# Side-chain changes in an antibody Fv against a halobacterial cupin

The surface covered by this antibody Fv lay across strands, loops and a short helical stretch of a cupin domain-containing protein from Halobacteria. It mixed aromatic and aliphatic side chains with several acidic residues and a few basic ones. All structures and binding effects described here were calculated, and only experiments could confirm them.

Target sequence: MAEDFAVVDLEDIDQESFPESGLLHRKLTHALGCTELRVNSITLEPGQATAPHAHERQEEVYVALDGGHVQIGESIHDVAPGGVVRIGPDPTRSIRNESTDTLQTWLLFGAPPVGTIEDFGEYTMPDG

Starting Fv: VH: EVQLVESGGGLVQPGGSLRLSCAASGFTFSDALMNWVRQAPGKGLEWVGQIRSKAGDYTTHYAESVKGRFTISRDDSKNSLYLQMNSLKTEDTAVYYCARLQEENDEIYLYWGQGTTVTVSS VL: DIVMTQTPLSLSVTPGQPASISCKSSQSVVMDPMFSGMNWVLQKPGQSPQRLIYEIFKRESGVPDRFSGSGSGTDFTLKISRVEAEDVGVYYCMQIKFGLTFGQGTKLEIK

Here is the predicted structure of the unmutated complex.
Amino acid sequence: MAEDFAVVDLEDIDQESFPESGLLHRKLTHALGCTELRVNSITLEPGQATAPHAHERQEEVYVALDGGHVQIGESIHDVAPGGVVRIGPDPTRSIRNESTDTLQTWLLFGAPPVGTIEDFGEYTMPDG
Amino acid sequence: EVQLVESGGGLVQPGGSLRLSCAASGFTFSDALMNWVRQAPGKGLEWVGQIRSKAGDYTTHYAESVKGRFTISRDDSKNSLYLQMNSLKTEDTAVYYCARLQEENDEIYLYWGQGTTVTVSS
Amino acid sequence: DIVMTQTPLSLSVTPGQPASISCKSSQSVVMDPMFSGMNWVLQKPGQSPQRLIYEIFKRESGVPDRFSGSGSGTDFTLKISRVEAEDVGVYYCMQIKFGLTFGQGTKLEIK
Repeated sequence: MAEDFAVVDLEDIDQESFPESGLLHRKLTHALGCTELRVNSITLEPGQATAPHAHERQEEVYVALDGGHVQIGESIHDVAPGGVVRIGPDPTRSIRNESTDTLQTWLLFGAPPVGTIEDFGEYTMPDG
Repeated sequence: EVQLVESGGGLVQPGGSLRLSCAASGFTFSDALMNWVRQAPGKGLEWVGQIRSKAGDYTTHYAESVKGRFTISRDDSKNSLYLQMNSLKTEDTAVYYCARLQEENDEIYLYWGQGTTVTVSS
Repeated sequence: DIVMTQTPLSLSVTPGQPASISCKSSQSVVMDPMFSGMNWVLQKPGQSPQRLIYEIFKRESGVPDRFSGSGSGTDFTLKISRVEAEDVGVYYCMQIKFGLTFGQGTKLEIK
């Protein structure tokens, strides 16, 4: 009988750096066994932000575990701890840590779980 | 164990045709992005083209040097990749490798076959 | 198309000495924020190519820690801290973002 569930603690998942930005993240999709979702966490140090980006197809939901800010298009939104943000594919989004001395961790969910090598142009940045 | 075995190489005259095959095992072939890469004698590696997985609707892309002359196809029921080469030129002489590229378990896997030799000569 | 430009094309190294190989891409090889398409491949004499480094700095299983990759943007470097006789071969940088395109190769020899 195969298990059809998984439970993980973030601290048990290896923390890695994004190749360009150096931002710290954890890959959760495989650890949870997801087939219809992509799931990650990002931990931002004070002053850090993700690169502004959009998608062709992927809808995203972000959870601000420690609170934080998200820029969507031209507007910046203050998100309380435990706050939830849904973003469709088109708007440019960037999460950011505008604090001076605290780490901020976000959970990021995306569906469909678009691939990297099969989906040229699905992930886009406004300035490239 | 992942295995990729190329076959169908040989000697052919310029202007001729040849069909290469790559037999795959040890992974879910229908999920893999498959590539052909070649290496002329004493030269570096050169990408020939690719065919996307079932999820990528089997779309193909080719290097400019072979576009219009080479056709990549696959048969997922036989775990096989093919390269149809038409209008062959002497500069097509090379060892031809198939290569598997597949995103799985948050990793991107890359494996190579052992190659099959094509010689285009008068 | 993404062009990979590699320097030097030939390198002759005394055993135990360091080696460094540079690669420039004509455009970004970032596939999404979690994945870089930047790889290094080694082809030893008489063998098929095998991946050495993926995602700029990650070593394939079994690759010694004397190999390291680095870089950002479009500029990348492979370093060997102490070259050994078994390291001879041709090193290629390679991108996987669109197709599999290779640098010209760097032939490493022992002098």

HC and LC mark the binder's heavy and light chains, and numbering is sequential along each chain. Each variant was made from, and compared with, the parent sequence, meaning the best design up to that point.

## 1. LC M31V

LC M31V left computed binding about the same. Methionine at this CDR-L1 position rested against target I117, and valine kept that contact, while LC K97 gained one with target F120. A shorter nonpolar side chain apparently served as well, but with no clear advantage it was not carried forward.

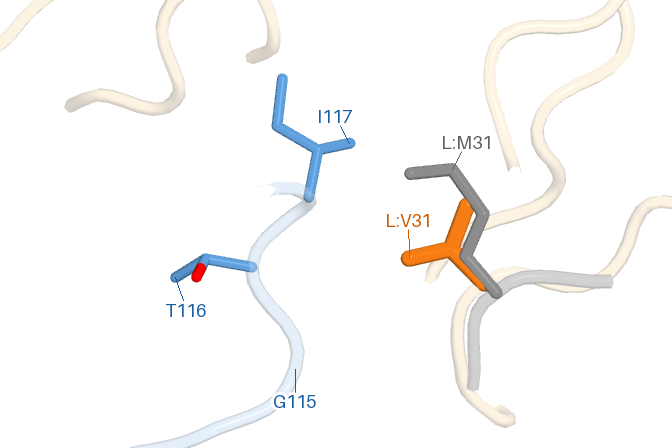
LC M31V is shown with the old side chain in gray, the new one in orange, and target G115, T116 and I117 in blue. Dashes in these pictures mark polar contacts in a single prediction; a bond that most other predictions lack is treated as absent in the text.

## 2. HC L33W/LC F98Y

The variant HC L33W/LC F98Y underperformed in silico. In the parent sequence, HC L33 in CDR-H1 lay against target I117 and E118, and LC F98 in CDR-L3 met target F120. The variant could not be placed reliably, so its contacts were unknown. Tryptophan's bulk or tyrosine's hydroxyl may have fitted poorly, but their effects could not be separated, and neither was kept.

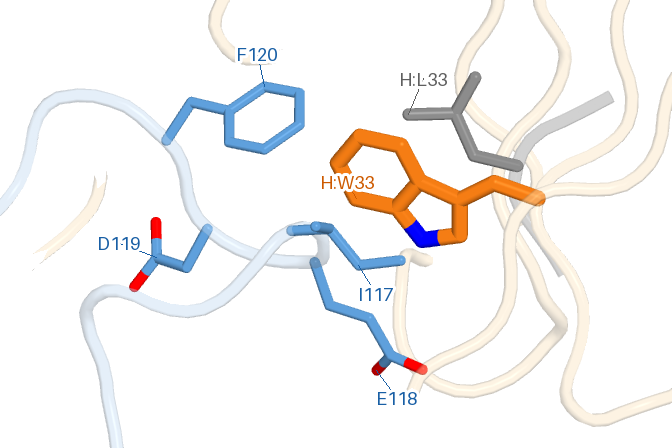
HC L33W is shown beside target I117, E118, D119 and F120.

## 3. HC L33E

With HC L33E, the modelled interaction got weaker. Leucine had touched target I117 and E118, whereas the glutamate variant gave no dependable binding geometry. A carboxylate would plausibly be a poor partner for the isoleucine and be repelled by the target's glutamate. Leucine stayed.

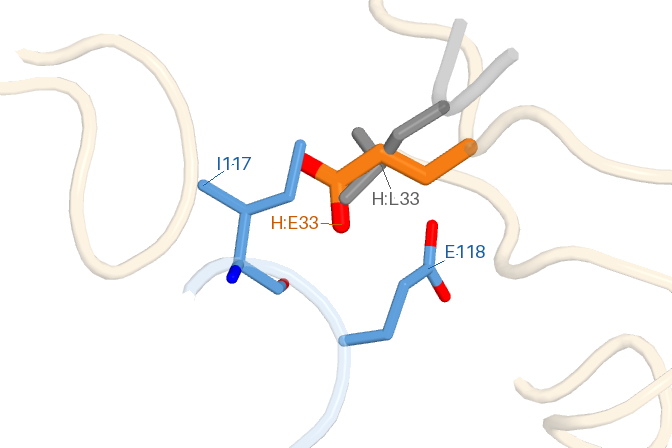
HC L33E, overlaid on the parent sequence's pose, is shown with target I117 and E118.

## 4. HC D106T

Computed binding went down with HC D106T. The CDR-H3 aspartate had lain against target K27 and hydrogen-bonded to the backbone of target H30; where threonine would sit was uncertain. A carboxylate probably suited this spot because it could accept a backbone hydrogen bond close to a lysine's positive charge. The change was dropped.

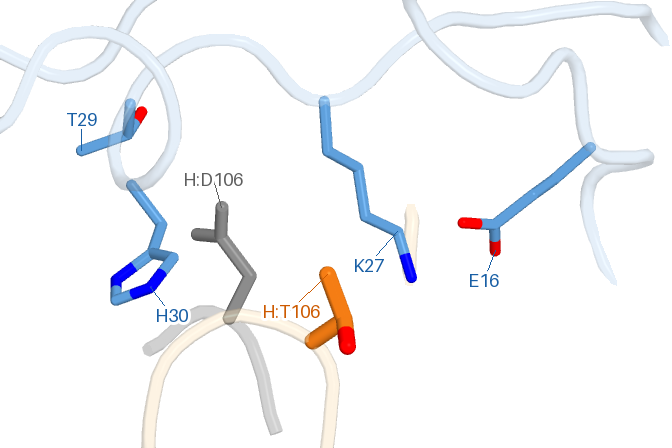
HC D106T appears with target E16, K27, T29 and H30.

## 5. HC L33D/LC E55D

HC L33D/LC E55D was far less likely to bind, by the model. Before the changes, HC L33 contacted target I117 and E118, and LC E55 in CDR-L2 only grazed target K27. No trustworthy complex emerged afterward. The result agreed with the earlier penalty for an acid at HC 33, although shortening LC E55 may also have drawn its charge away from the lysine. The parent sequence was retained.

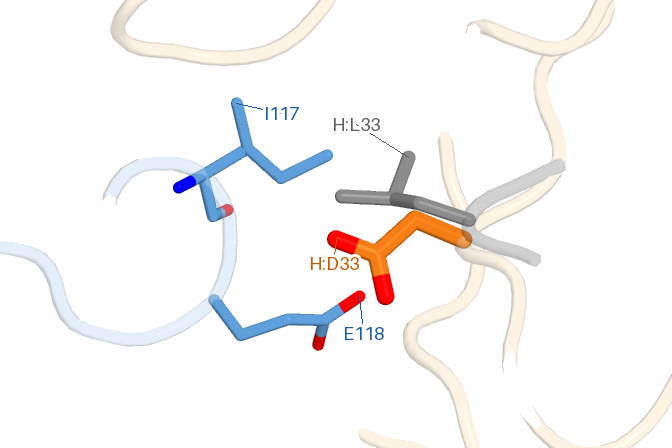
HC L33D is superimposed on the parent sequence's pose, next to target I117 and E118.

## 6. HC L33M

By the score, HC L33M was about level with the parent sequence. Methionine preserved leucine's contacts with target I117 and E118, and its backbone formed a hydrogen bond to E118. Elsewhere, LC I56 reached target E20. These additions brought no clear benefit and the change was not adopted, but the position seemed to accept either medium-sized nonpolar side chain.

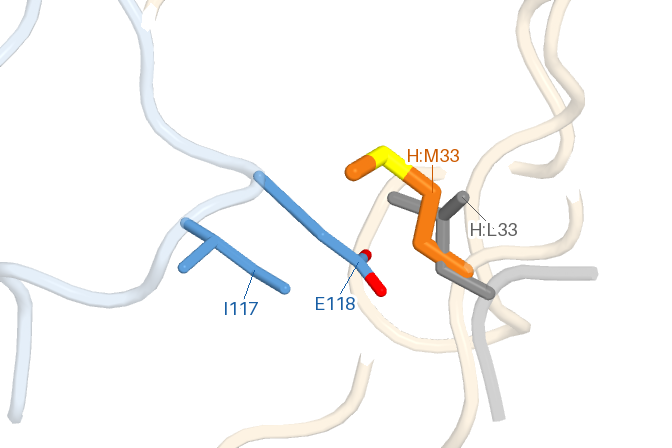
HC L33M is drawn with target I117 and E118.

## 7. LC D32G/M34F

LC D32G/M34F outperformed the parent sequence in silico. In CDR-L1, D32 had formed a salt bridge with target R38 and leaned on target Y123, whereas glycine merely brushed target F18 and Y123. At LC 34, phenylalanine kept methionine's contacts with target F18, H25 and N40, and exchanged K27 for I42. LC S72 also gained target E20, while LC P33 lost target F18 and LC S36 lost target P19.

An aromatic ring plausibly matched this partly hydrophobic strand surface, and glycine may have let the loop adjust, though this comparison alone could not divide the credit. Both changes entered the parent sequence.

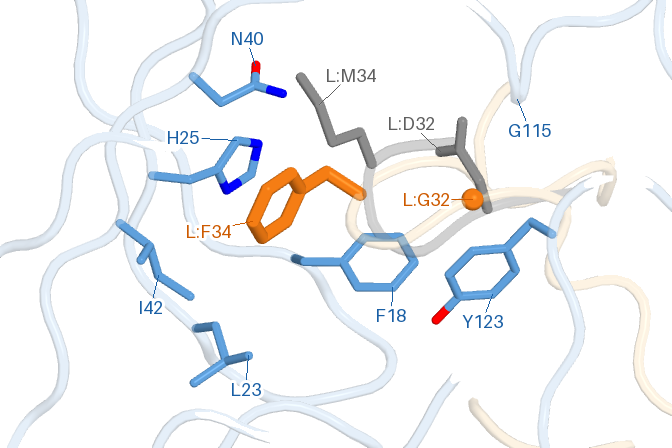
LC D32G/M34F is shown among target F18, H25, N40, I42 and Y123.

## 8. LC K58W

The modelled interaction became much weaker with LC K58W. This CDR-L2 lysine had made a salt bridge with target E16, despite sitting near the like charge of target K27. The tryptophan variant had no reliable placement. Losing the salt bridge, adding a bulky ring, or both probably outweighed any relief from repulsion, and lysine was kept.

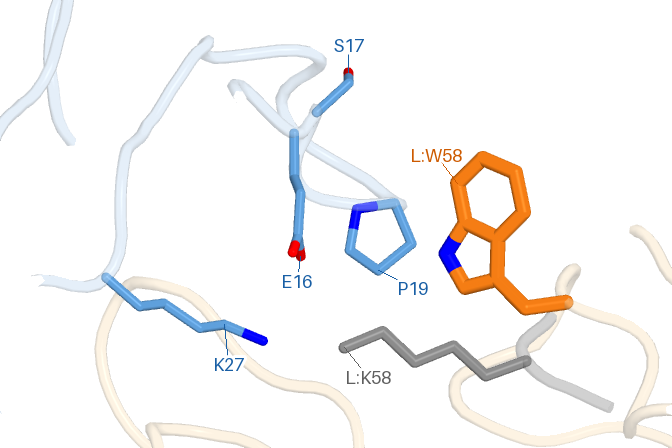
LC K58W appears beside target E16, S17, P19 and K27.

## 9. HC G56Y

Computed binding went up with HC G56Y. Glycine in CDR-H2 had scarcely reached target E118, but tyrosine lay against both E118 and D119. Other contacts appeared too: HC D106 hydrogen-bonded to the backbone of target H30, LC F34 met target L108, and LC K97 met target F120. Tyrosine likely filled unused space along the acidic loop without bringing a negative charge to it. This variant became the parent sequence.

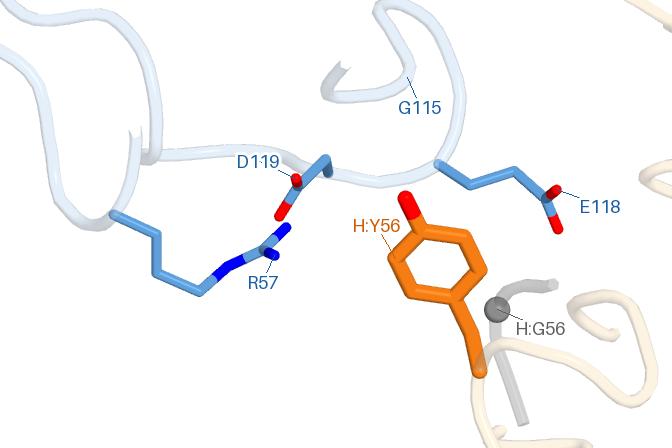
HC G56Y is shown with target R57, G115, E118 and D119.

## 10. HC Y56E/LC G32D

HC Y56E/LC G32D was far inferior by the score. The tyrosine had covered target E118 and D119, and the glycine had lightly touched target F18 and Y123; the new contacts could not be established. Replacing a ring with a carboxylate beside acidic target residues was a plausible cause. LC G32D restored the starting residue, and its share of the loss was unknown. Neither change was kept.

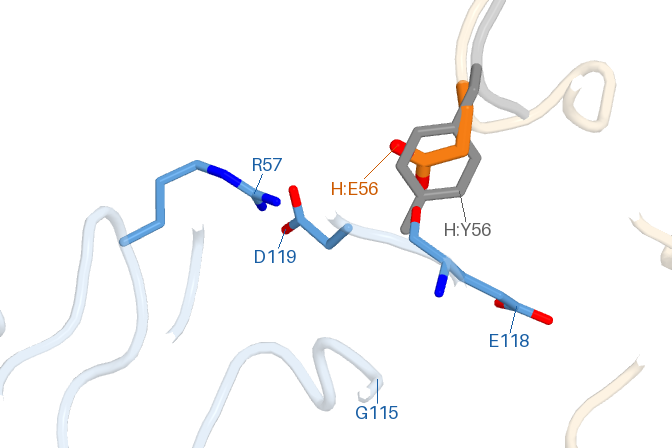
HC Y56E is drawn near target R57, G115, E118 and D119.

## 11. HC N105T/LC M31I

The pair HC N105T/LC M31I made the Fv less likely to bind, by the model. Threonine in CDR-H3 still touched target H30 but lacked asparagine's hydrogen bond to it. Isoleucine at LC 31 kept target I117 and added T116, while LC K97 lost target F120. Since valine had been tolerated at LC 31, the missing hydrogen bond seemed the likelier cause, though neither change was tested alone. Both were discarded.

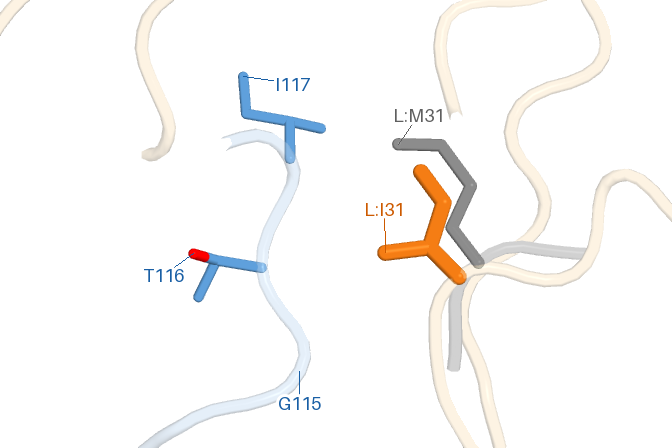
LC M31I appears alongside target G115, T116 and I117.

## 12. LC F34M

LC F34M underperformed the parent sequence in silico. Methionine retained contacts with target H25, N40 and I42 but lost the ring's contact with L108, while the backbone of HC D106 gained a hydrogen bond to target K27. Because LC G32 remained, this reversal isolated LC 34 and showed that phenylalanine contributed in its own right, perhaps by covering the strand surface more fully. Phenylalanine stayed.

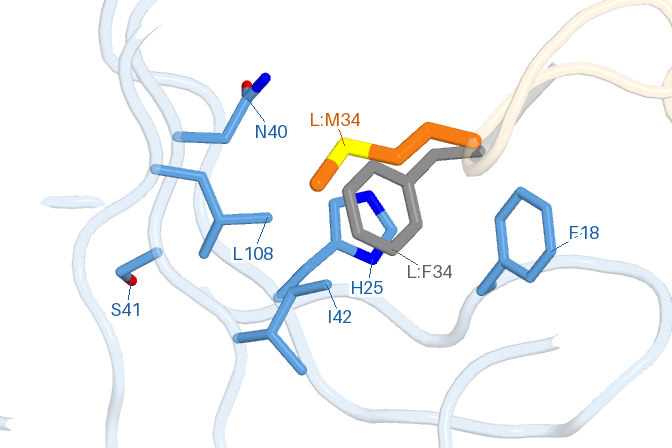
LC F34M is shown among target F18, H25, N40, I42 and L108.

## 13. LC F57I

With LC F57I, the modelled interaction got stronger. Both phenylalanine and isoleucine at this CDR-L2 position rested on target P19, so the contacts did not explain the gain. The smaller, branched side chain may simply have fitted the proline ring more comfortably. The change joined the parent sequence.

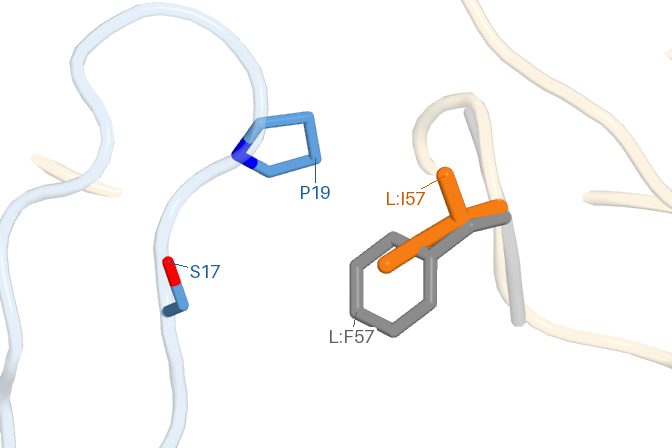
LC F57I is drawn beside target S17 and P19.

## 14. LC F34D

Computed binding fell sharply with LC F34D. Phenylalanine had contacted target F18, H25, N40 and I42, of which aspartate kept only F18. It formed hydrogen bonds with target S21, including its backbone, but sat close to the negative charge of target E20.

Losses extended elsewhere: the HC D106 hydrogen bond to target H30, the LC V30 contact with target E20, and a salt bridge between LC E55 and target K27. The new hydrogen bonds apparently could not offset lost packing and charge repulsion, and the change was rejected.

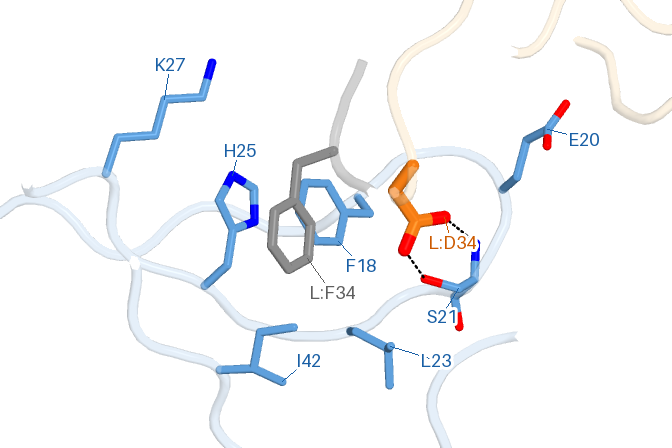
LC F34D appears with target F18, E20, S21, H25 and I42.

## 15. HC L101A/LC I56L

HC L101A/LC I56L underperformed in silico by a wide margin. HC L101 in CDR-H3 had only skimmed target I117, and alanine actually made fuller contact. In CDR-L2, leucine kept isoleucine's contact with target P19 but lost E20. Hydrogen bonds from HC Y56 and HC E103 to the target backbone, at G115 and T116 respectively, also disappeared, as did the contact between LC F35 and target T116. Altered side-chain shapes may have shifted the binder on the target, but the loss could not be assigned to either change. Neither was kept.

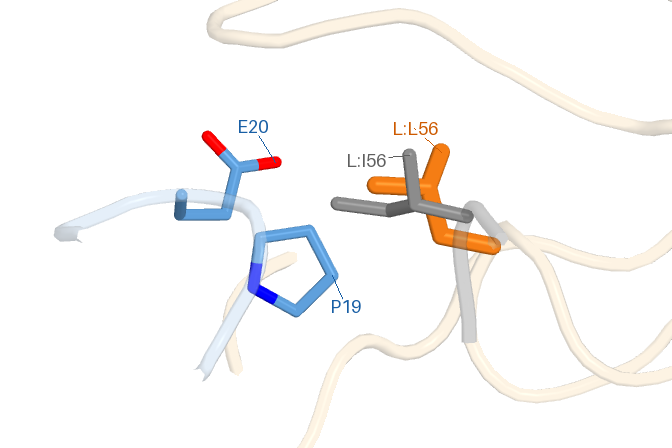
LC I56L is shown next to target P19 and E20.

## The best design and what the target wants

The best design was variant 13, which carried HC G56Y and LC D32G/M34F/F57I. It was far superior to the starting Fv by the score, and its interface was predicted with confidence.

Final Fv: VH: EVQLVESGGGLVQPGGSLRLSCAASGFTFSDALMNWVRQAPGKGLEWVGQIRSKAYDYTTHYAESVKGRFTISRDDSKNSLYLQMNSLKTEDTAVYYCARLQEENDEIYLYWGQGTTVTVSS VL: DIVMTQTPLSLSVTPGQPASISCKSSQSVVMGPFFSGMNWVLQKPGQSPQRLIYEIIKRESGVPDRFSGSGSGTDFTLKISRVEAEDVGVYYCMQIKFGLTFGQGTKLEIK

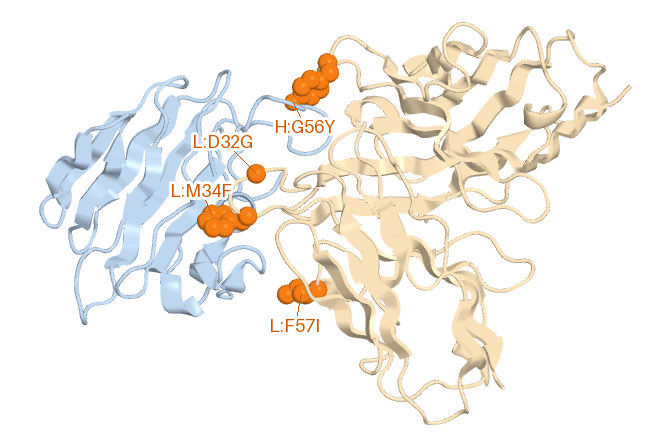
The whole final complex is shown with the target in pale blue, the binder in pale orange, and side chains that differ from the start as orange spheres.

The predictions favored phenylalanine at LC 34, against target F18, H25, N40 and I42. Glycine at LC 32 accompanied it but was never tested alone. Along the target loop from G115 to F120, they favored tyrosine at HC 56, which in the final model hydrogen-bonded to target D119 and the G115 backbone, and leucine or methionine at HC 33. Methionine and valine served about equally at LC 31, while isoleucine was preferred to phenylalanine at LC 57, beside target P19.

Among polar positions, the model favored keeping LC K58 opposite target E16, HC D106 beside target K27 and H30, and, less certainly, HC N105 at target H30. It disfavored acids at HC 33 and LC 34, and probably at HC 56, all places where an uncharged side chain packed near target carboxylates. Paired changes also argued for caution with tryptophan at HC 33 and with reshaping HC L101 and LC I56, even when the replacements remained nonpolar.